The target is shikimate kinase from a Planctomycetaceae bacterium.

Target sequence: MNVVLIGYRGTGKSTVAERLSEKTKMPWVDADAALETLAGSSIKNIFSERGESAFRDLETTVLTDLIKRDEWILALGGGVILRPENRHTLTQTSPVFWLTAEVETIRSRLSQDPNTKQRRPKLTPGGGVDEIRELLEQRAPFYQQCADHTVATDEKTADAIADQIIERLKNIETLR

Starting minibinder sequence: SEERLERLRELALEYIEIYGRLAANSEGIAGERAKEIYQIFFDFYENGEPFDELTEEEFKELFDDYIDEYIELFR

Predicted structure:
């Protein structure tokens, strides 16, 4: 049984996965890192050179590969739920945890490099809040479709979130 | 300088191609955003504004910031 984490970027999936790994002794993987290894290229270069559709093809390949593992913590990319075939794969996988956060929390976490960004006109003058909100509204039904459990991350440490997930894993075992 | 502006225009052509591909291969908000960025670099290539006072290094950093921001939002 794998432990699968989904959610938009800035919800702490990789940090939580690392803390889960420390507490459970299960290995963990970041799907975006696995994608870069498979491609032999950075996500930035894949988008720039080959476009979004090439990235999504690789994302599906990585998902298909990762779910063949057993007893792993899988931190999946924020867009993995965009393709219907990936949603089908995830609905056949259990347990899937959706890590959530408020729009402002996500924006704050994503914009934590103050030195470089303050020198440039921003493409998104509101810091991306409107874009993040709209993307979350579009993606939320897909996250909801795939998730067995939802865990709010606002104002919680990664340790607290990991402990909450572990408690839910124990309750799943008890209820079965 | 004219040499600097010509270097910036050469880079702009590369950036126009990148965002043109992103716009062509993306749907919805991502496609619309890619088209807006495409138009920004295209207008600079044609008219020299608003980046005509940037150094080559500053212009490359601007592109890196835009592409990073795009990917951060839409991946």
């Amino acid at each position: 049984m794998n432990v699968v984490l989904i959610g938009y970027r800035g919800t702490g999936k990789s940090t939580v996965a690392e803390r889960l790994s420390e507490k459970t002794k299960m290995p963990w993987v970041d799907a975006d890192a696995a994608l870069e290894t498979l491609a032999g290229s950075s996500i930035k270069n894949i988008f720039s050179e080959r476009g979004e559709s090439a990235f999504r093809d690789l994302e599906t390949t990585v998902l298909t590969d990762l779910i063949k593992r057993d007893e792993w913590i899988l931190a999946l990319g924020g867009g993995v739920i965009l393709r219907p075939e990936n949603r089908h794969t995830l609905t056949q996988t259990s347990p899937v945890f959706w890590l959530t956060a408020e729009v402002e929390t996500i924006r704050s976490r994503l914009s934590q490099d103050p030195n470089t960004k303050q020198r440039r006109p921003k493409l998104t003058p509101g810091g991306g809040v409107d874009e993040i909100r709209e993307l979350l509204e579009q993606r939320a039904p897909f996250y909801q479709q795939c998730a067995d459990h939802t865990v709010a991350t606002d104002e919680k440490t990664a340790d607290a979130i990991a402990d909450q997930i572990i408690e839910r894993l124990k309750n799943i075992e008890t209820l079965r | 300088s004219e040499e600097r502006l010509e270097r910036l225009r050469e880079l702009a052509l590369e950036y126009i191609e990148i965002y043109g591909r992103l716009a062509a291969n993306s749907e919805g908000i991502a496609g619309e955003r890619a088209k807006e960025i495409y138009q920004i670099f295209f207008d600079f290539y044609e008219n020299g504004e608003p980046f005509d006072e940037l150094t080559e290094e500053e212009f490359k950093e601007l592109f890196d910031d835009y592409i990073d921001e795009y990917i951060e939002l839409f991946r």

All structures and binding effects described here are predicted by computation, and none is an experimental measurement.

The first mutant changes binder glutamate 72 to aspartate and arginine 75 to tyrosine. Glu72 forms a salt bridge with target Arg9. Arg75, the binder's terminal residue, pairs with target Asp32 and lies against Arg9, Ile43, Phe47 and Phe55. Predicted affinity falls, so the starting design remains the template, the best design so far and the base for the next mutant. Neither new residue can be placed reliably. Tyrosine cannot supply the charge that suits Asp32, a plausible cause, though this pair alone does not separate the two mutations.

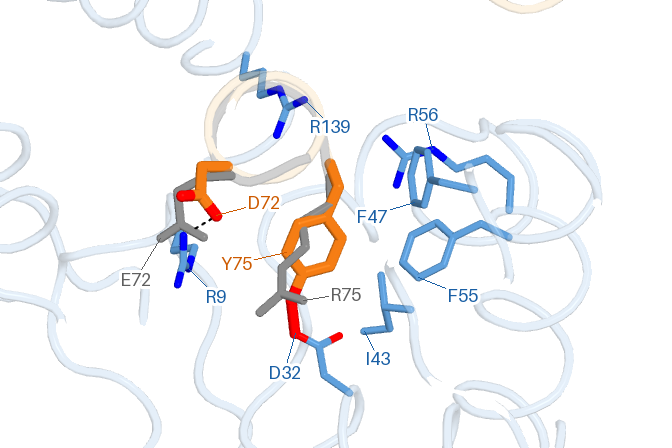
Arginine 75 to tyrosine and glutamate 72 to aspartate near target Arg9, Asp32 and Phe47, with old side chains gray, new ones orange and target residues blue. Dashes in these pictures mark polar contacts in a single prediction; only those that persist from model to model count as bonds in the text.

Binder asparagine 25 to glutamate, in the first helix, is combined with arginine 33 to lysine, in the second. Asn25 only grazes target Glu52 and Ser53, while Arg33 pairs with target Glu131. The mutant outperforms the template in silico, and both mutations are carried forward. Glu25 hydrogen-bonds to Ser53 and the backbone of Glu52. Lys33 keeps the salt bridge and adds packing and a hydrogen bond to the backbone of target Leu123, while binder Glu69 also engages that loop. The added polar contacts probably help, but the credit cannot be divided.

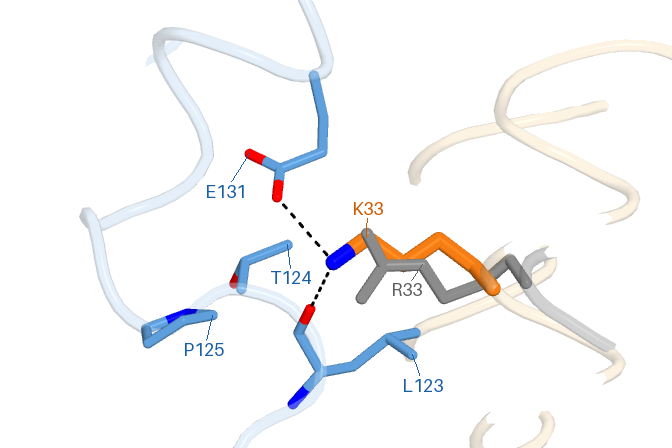
Arginine 33 to lysine, with target Leu123, Thr124, Pro125 and Glu131.

Binder leucine 22 to glutamine comes with glutamate 69 to glutamine. Leu22 rests on target Phe47, and Glu69, in the third helix, pairs with target Arg120 and hydrogen-bonds to Leu123 and Thr124. Predicted affinity falls sharply. Gln69 still bonds to the loop backbone but loses the salt bridge. Gln22 trades nonpolar contact with Phe47 for a bond to its backbone, and nearby binder Arg21 and Glu25 each lose a backbone hydrogen bond. Either the missing charge or the disturbed first helix could be responsible.

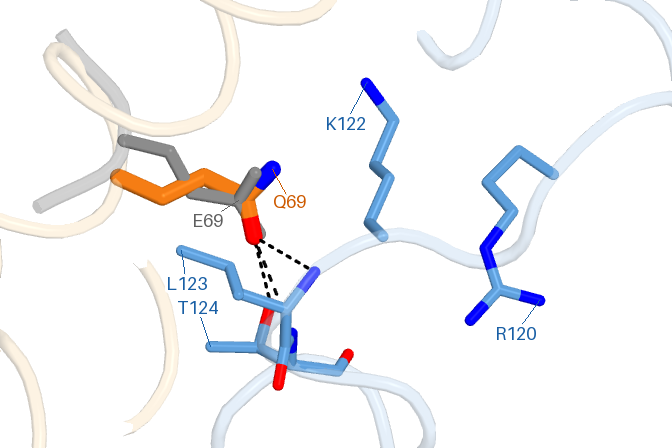
Glutamate 69 to glutamine, with target Arg120, Lys122, Leu123 and Thr124.

Binder glutamate 72 to aspartate is then made alone. Glu72 holds target Arg9 by a salt bridge and a hydrogen bond from its own backbone. Predicted affinity is essentially unchanged, and the template stays. The shorter Asp72 keeps the backbone bond and lies against Arg9 without the salt bridge. That ion pair seems dispensable, which points to the replacement of Arg75 as the likelier problem in the first mutant.

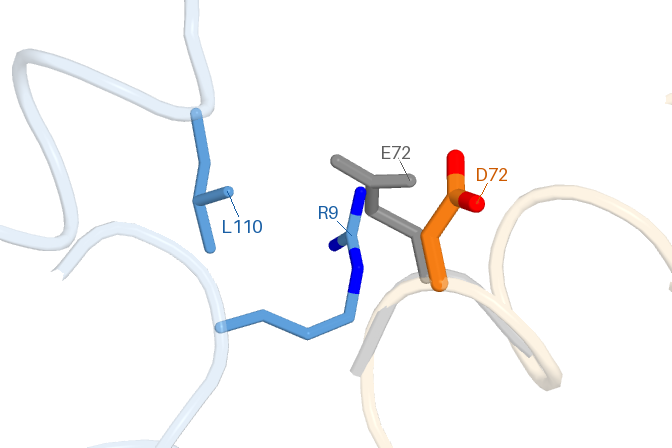
Glutamate 72 to aspartate, beside target Arg9 and Leu110.

Binder tyrosine 70, which lies against target Phe47, is changed to tryptophan. Predicted affinity rises, and Trp70 enters the template. It has the same partner, and binder Asp68 gains packing on target Lys44, although a few other contacts drop away. The broader indole ring may cover the phenylalanine better, but the contacts alone do not establish why it is favored.

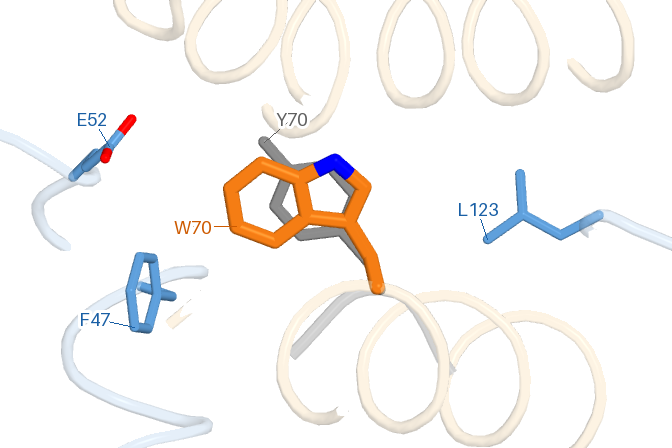
Tyrosine 70 to tryptophan, with target Phe47, Glu52 and Leu123.

On this template, binder glutamate 72 to aspartate is tried again, with Glu72 now holding target Arg9 only through a backbone hydrogen bond. The mutant performs on a par in silico and is not kept. Asp72 retains that bond and forms a salt bridge too. An ion pair that comes and goes with little predicted effect is probably a minor contributor.

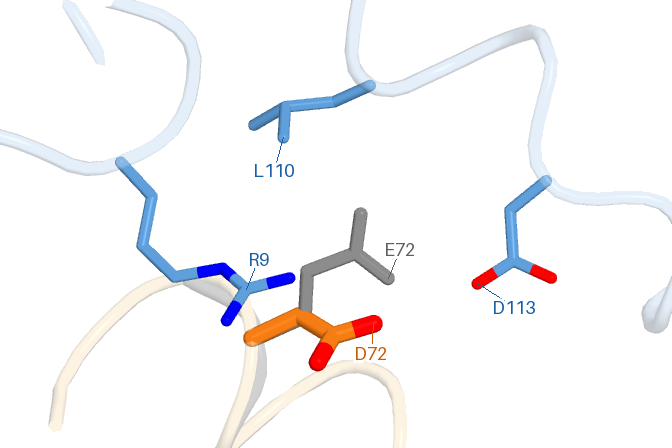
Glutamate 72 to aspartate, near target Arg9, Leu110 and Asp113.

The next mutation is binder isoleucine 67 to leucine, at a third-helix position that leans on target Lys44. This mutant outperforms the template in silico and replaces it. Leu67 reaches both Lys44 and target Ser48, and binder Leu22 regains contact with target Phe47. Leucine branches farther from the backbone than isoleucine and generally suits helices better, so it may fit this surface more comfortably at the same size.

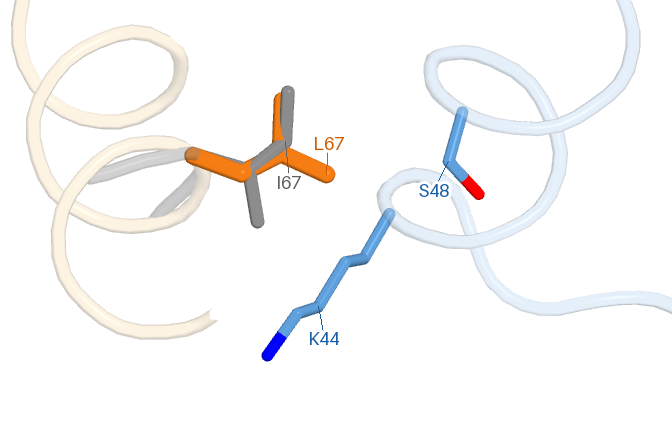
Isoleucine 67 to leucine, with target Lys44 and Ser48.

Binder arginine 21 to valine is paired with lysine 60 to glutamate. Arg21 hydrogen-bonds to the backbone of target Ser48 and lies along Arg50 and Gly51, whereas Lys60 has no lasting contact. Predicted affinity falls. Neither new residue engages the target. Valine is short and has no side-chain hydrogen-bond donor, so the loss of Arg21 is the likelier cause, though the charge reversal at 60 could contribute.

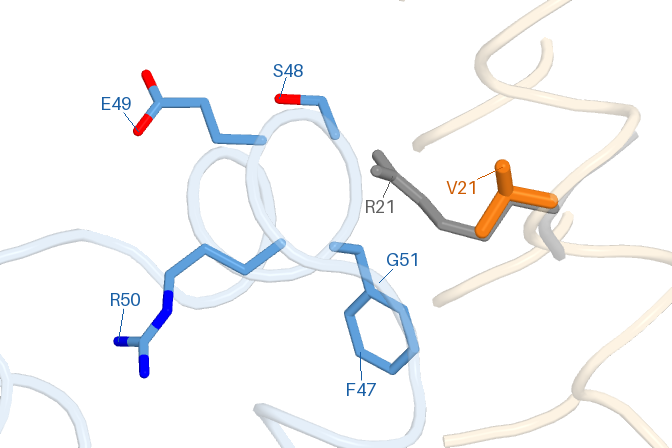
Arginine 21 to valine, beside the target segment from Phe47 to Gly51.

Binder phenylalanine 74 to alanine alters a residue whose ring sits on target Leu135 and whose backbone hydrogen-bonds to target Arg56 and Arg139. In silico, the mutant underperforms. Ala74 preserves the backbone bonds but no longer reaches Leu135, and some contacts elsewhere shift. The ring's hydrophobic packing appears to add something that the backbone bonds cannot replace.

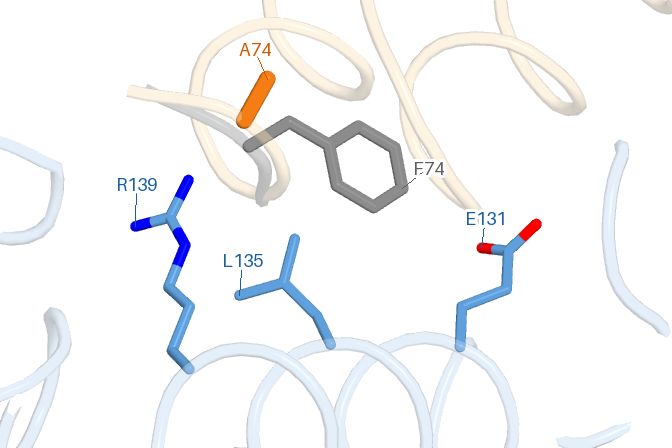
Phenylalanine 74 to alanine, with target Glu131, Leu135 and Arg139.

Binder phenylalanine 63 to tyrosine adds a hydroxyl to a ring that just brushes target Ser48. Predicted affinity holds steady, and Phe63 stays. Tyr63 is equally peripheral, and its hydroxyl finds no partner on the target, which probably explains the indifference.

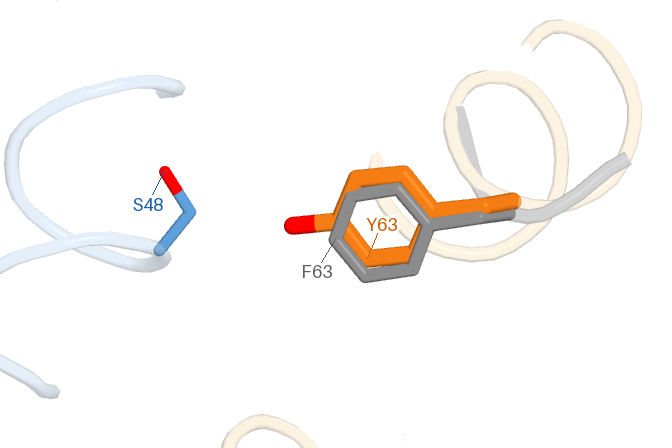
Phenylalanine 63 to tyrosine, near target Ser48.

Another mutant combines binder aspartate 64 to glutamine with leucine 73 to phenylalanine. Asp64 forms a salt bridge with target Lys44. Leu73 touches target Ile132, and its backbone bonds to target Tyr8. The pair underperforms the template in silico. Gln64 hardly meets Lys44. Phe73 keeps the old contacts and adds target Gly126, while binder Lys33 shifts from target Leu123 toward Thr124 and Pro125. The lost ion pair or the bulkier ring at the loop could each account for the decline.

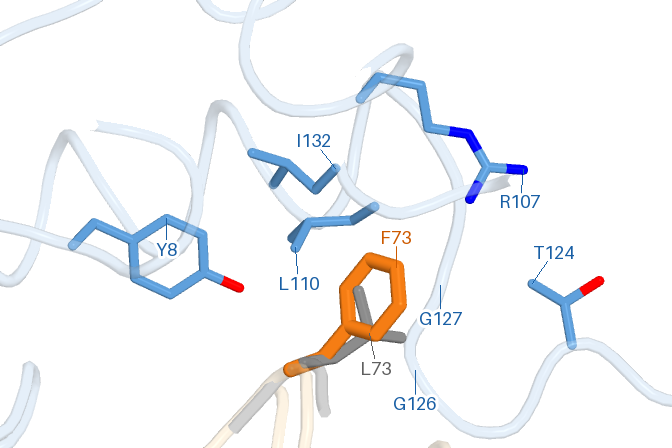
Leucine 73 to phenylalanine, with target Tyr8, Thr124, Gly126 and Ile132.

Binder glutamate 25, hydrogen-bonded to target Ser53 and the backbone of Glu52, is changed to histidine. Predicted affinity falls steeply. His25 makes only glancing contact with Glu52, both bonds disappear, and binder Arg21 and Leu22 lose their packing on the target. Since the original asparagine also failed to form these bonds, the site seems to need glutamate's combination of reach and a carboxylate acceptor.

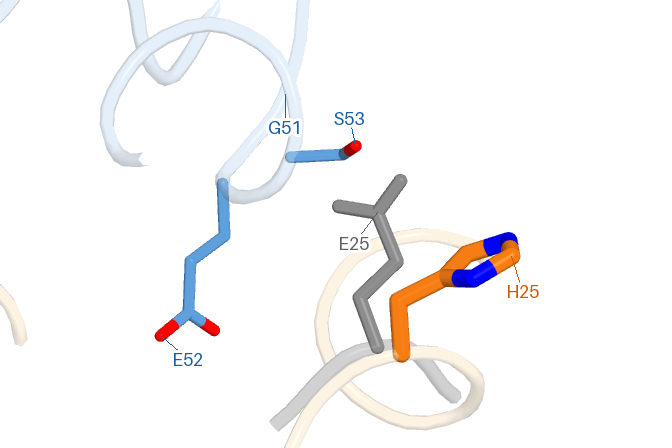
Glutamate 25 to histidine, with target Gly51, Glu52 and Ser53.

Binder aspartate 43 to asparagine neutralizes a second-helix residue with no persistent target contact. Predicted affinity stays level, and the template is retained. Asn43 is likewise out of contact, so the charge here probably matters little to recognition.

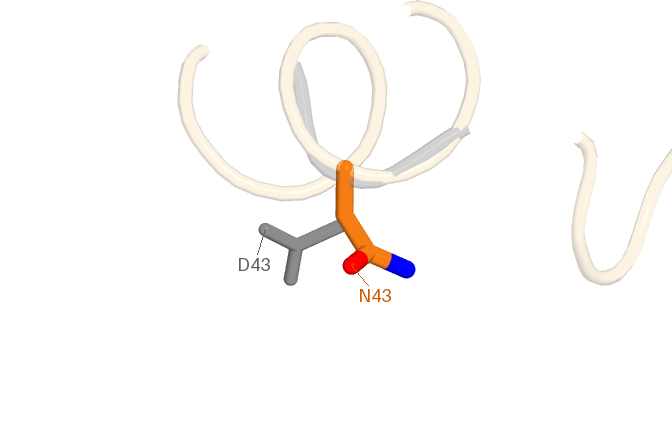
Aspartate 43 to asparagine, with no target residue near enough to be drawn.

Binder glutamate 6 to alanine is made together with glutamate 72 to aspartate. Glu6 has no steady partner on the target, and Glu72 has its backbone bond and salt bridge to target Arg9. The mutant matches the template in silico and is set aside. Ala6 remains out of contact and Asp72 keeps both interactions, consistent with either acid serving at 72.

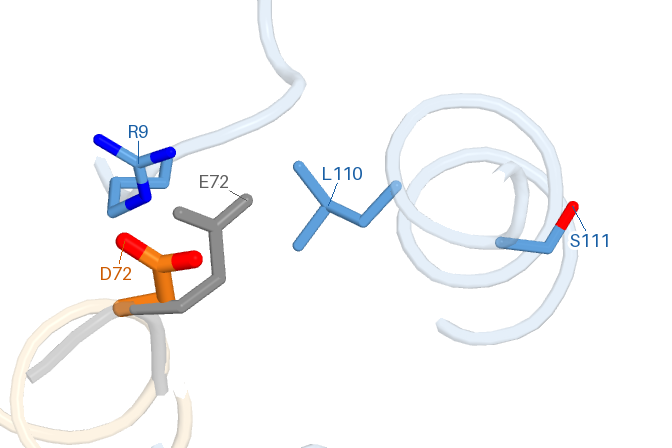
Glutamate 72 to aspartate, with target Arg9, Leu110 and Ser111.

Binder arginine 21 to histidine accompanies phenylalanine 74 to leucine. Arg21 bonds to the backbone of target Ser48 and runs along Arg50 and Gly51, while Phe74 covers target Leu135. This mutant underperforms by a wide margin in silico. His21 loses the hydrogen bond and only skims the target. Leu74, like alanine before it, keeps the backbone bonds but misses Leu135. Both replacements may be too short to do the original job, though their shares of the loss are unknown.

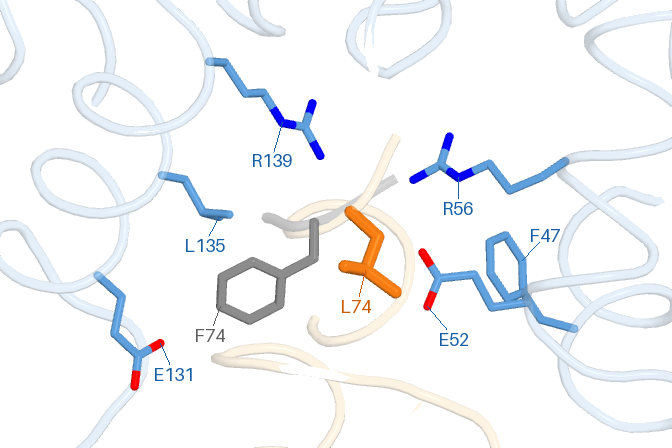
Phenylalanine 74 to leucine, with target Arg56, Leu135 and Arg139.

Binder isoleucine 29 to tyrosine changes a second-helix residue nestled against target Glu131, Glu134 and Leu135. Predicted affinity falls, leaving the template in place. Tyr29 still touches the glutamates but loses Leu135, and binder Leu22 comes away from target Phe47. A compact aliphatic side chain probably fits this helical face better than a long, flat ring.

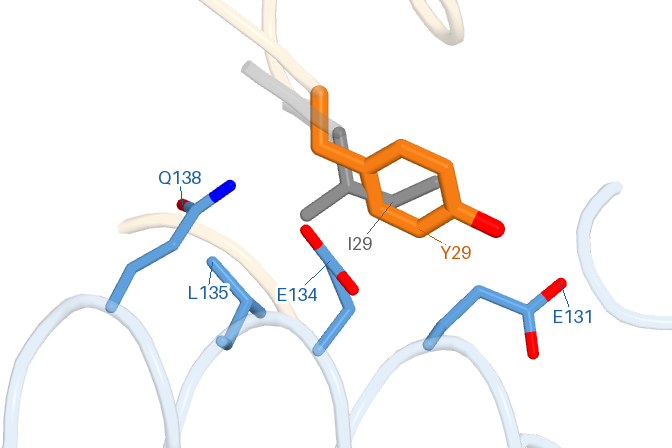
Isoleucine 29 to tyrosine, with target Glu131, Glu134, Leu135 and Gln138.

The best design overall carries asparagine 25 to glutamate, arginine 33 to lysine, isoleucine 67 to leucine and tyrosine 70 to tryptophan. It far outperforms the starting design in silico, and its interface is modelled with confidence.

Final sequence: SEERLERLRELALEYIEIYGRLAAESEGIAGEKAKEIYQIFFDFYENGEPFDELTEEEFKELFDDYLDEWIELFR

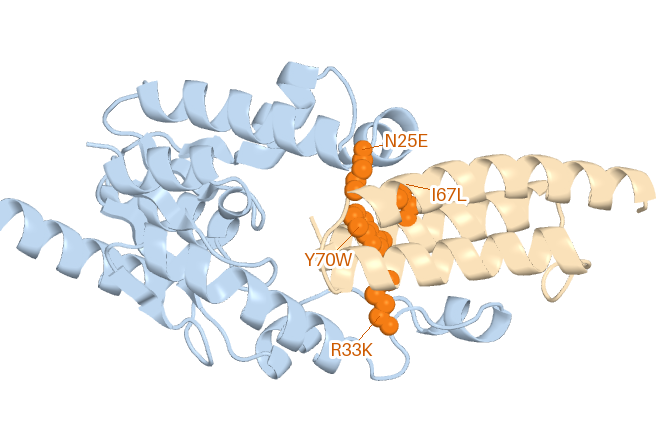
The final complex, with the target pale blue, the binder pale orange and the side chains that differ from the start as orange spheres.

For this target, the predictions favor close hydrophobic fit combined with polar groups that reach their partners. Binder Trp70 and Leu67 suit the target helix bearing Lys44, Phe47 and Ser48, while Phe74 and Ile29 cover target Leu135. Binder position 25 prefers glutamate, which bonds to target Ser53 and the Glu52 backbone. With less certainty, because they were changed only in pairs, the predictions favor long basic side chains at binder positions 21, 33 and 75, facing the target's Ser48 backbone, Glu131 and Asp32 respectively. The same caution applies to the leucines at 22 and 73 and the acids at 64 and 69, which meet target Lys44 and Arg120.

The changes to avoid, by these predictions, are histidine at binder position 25, tyrosine at 29 and a smaller side chain at 74, and probably also shortening Arg21 or removing the charges at 64, 69 and 75. Position 72 accepts either acid, and the substitutions tried at 6, 43 and 63 make little predicted difference.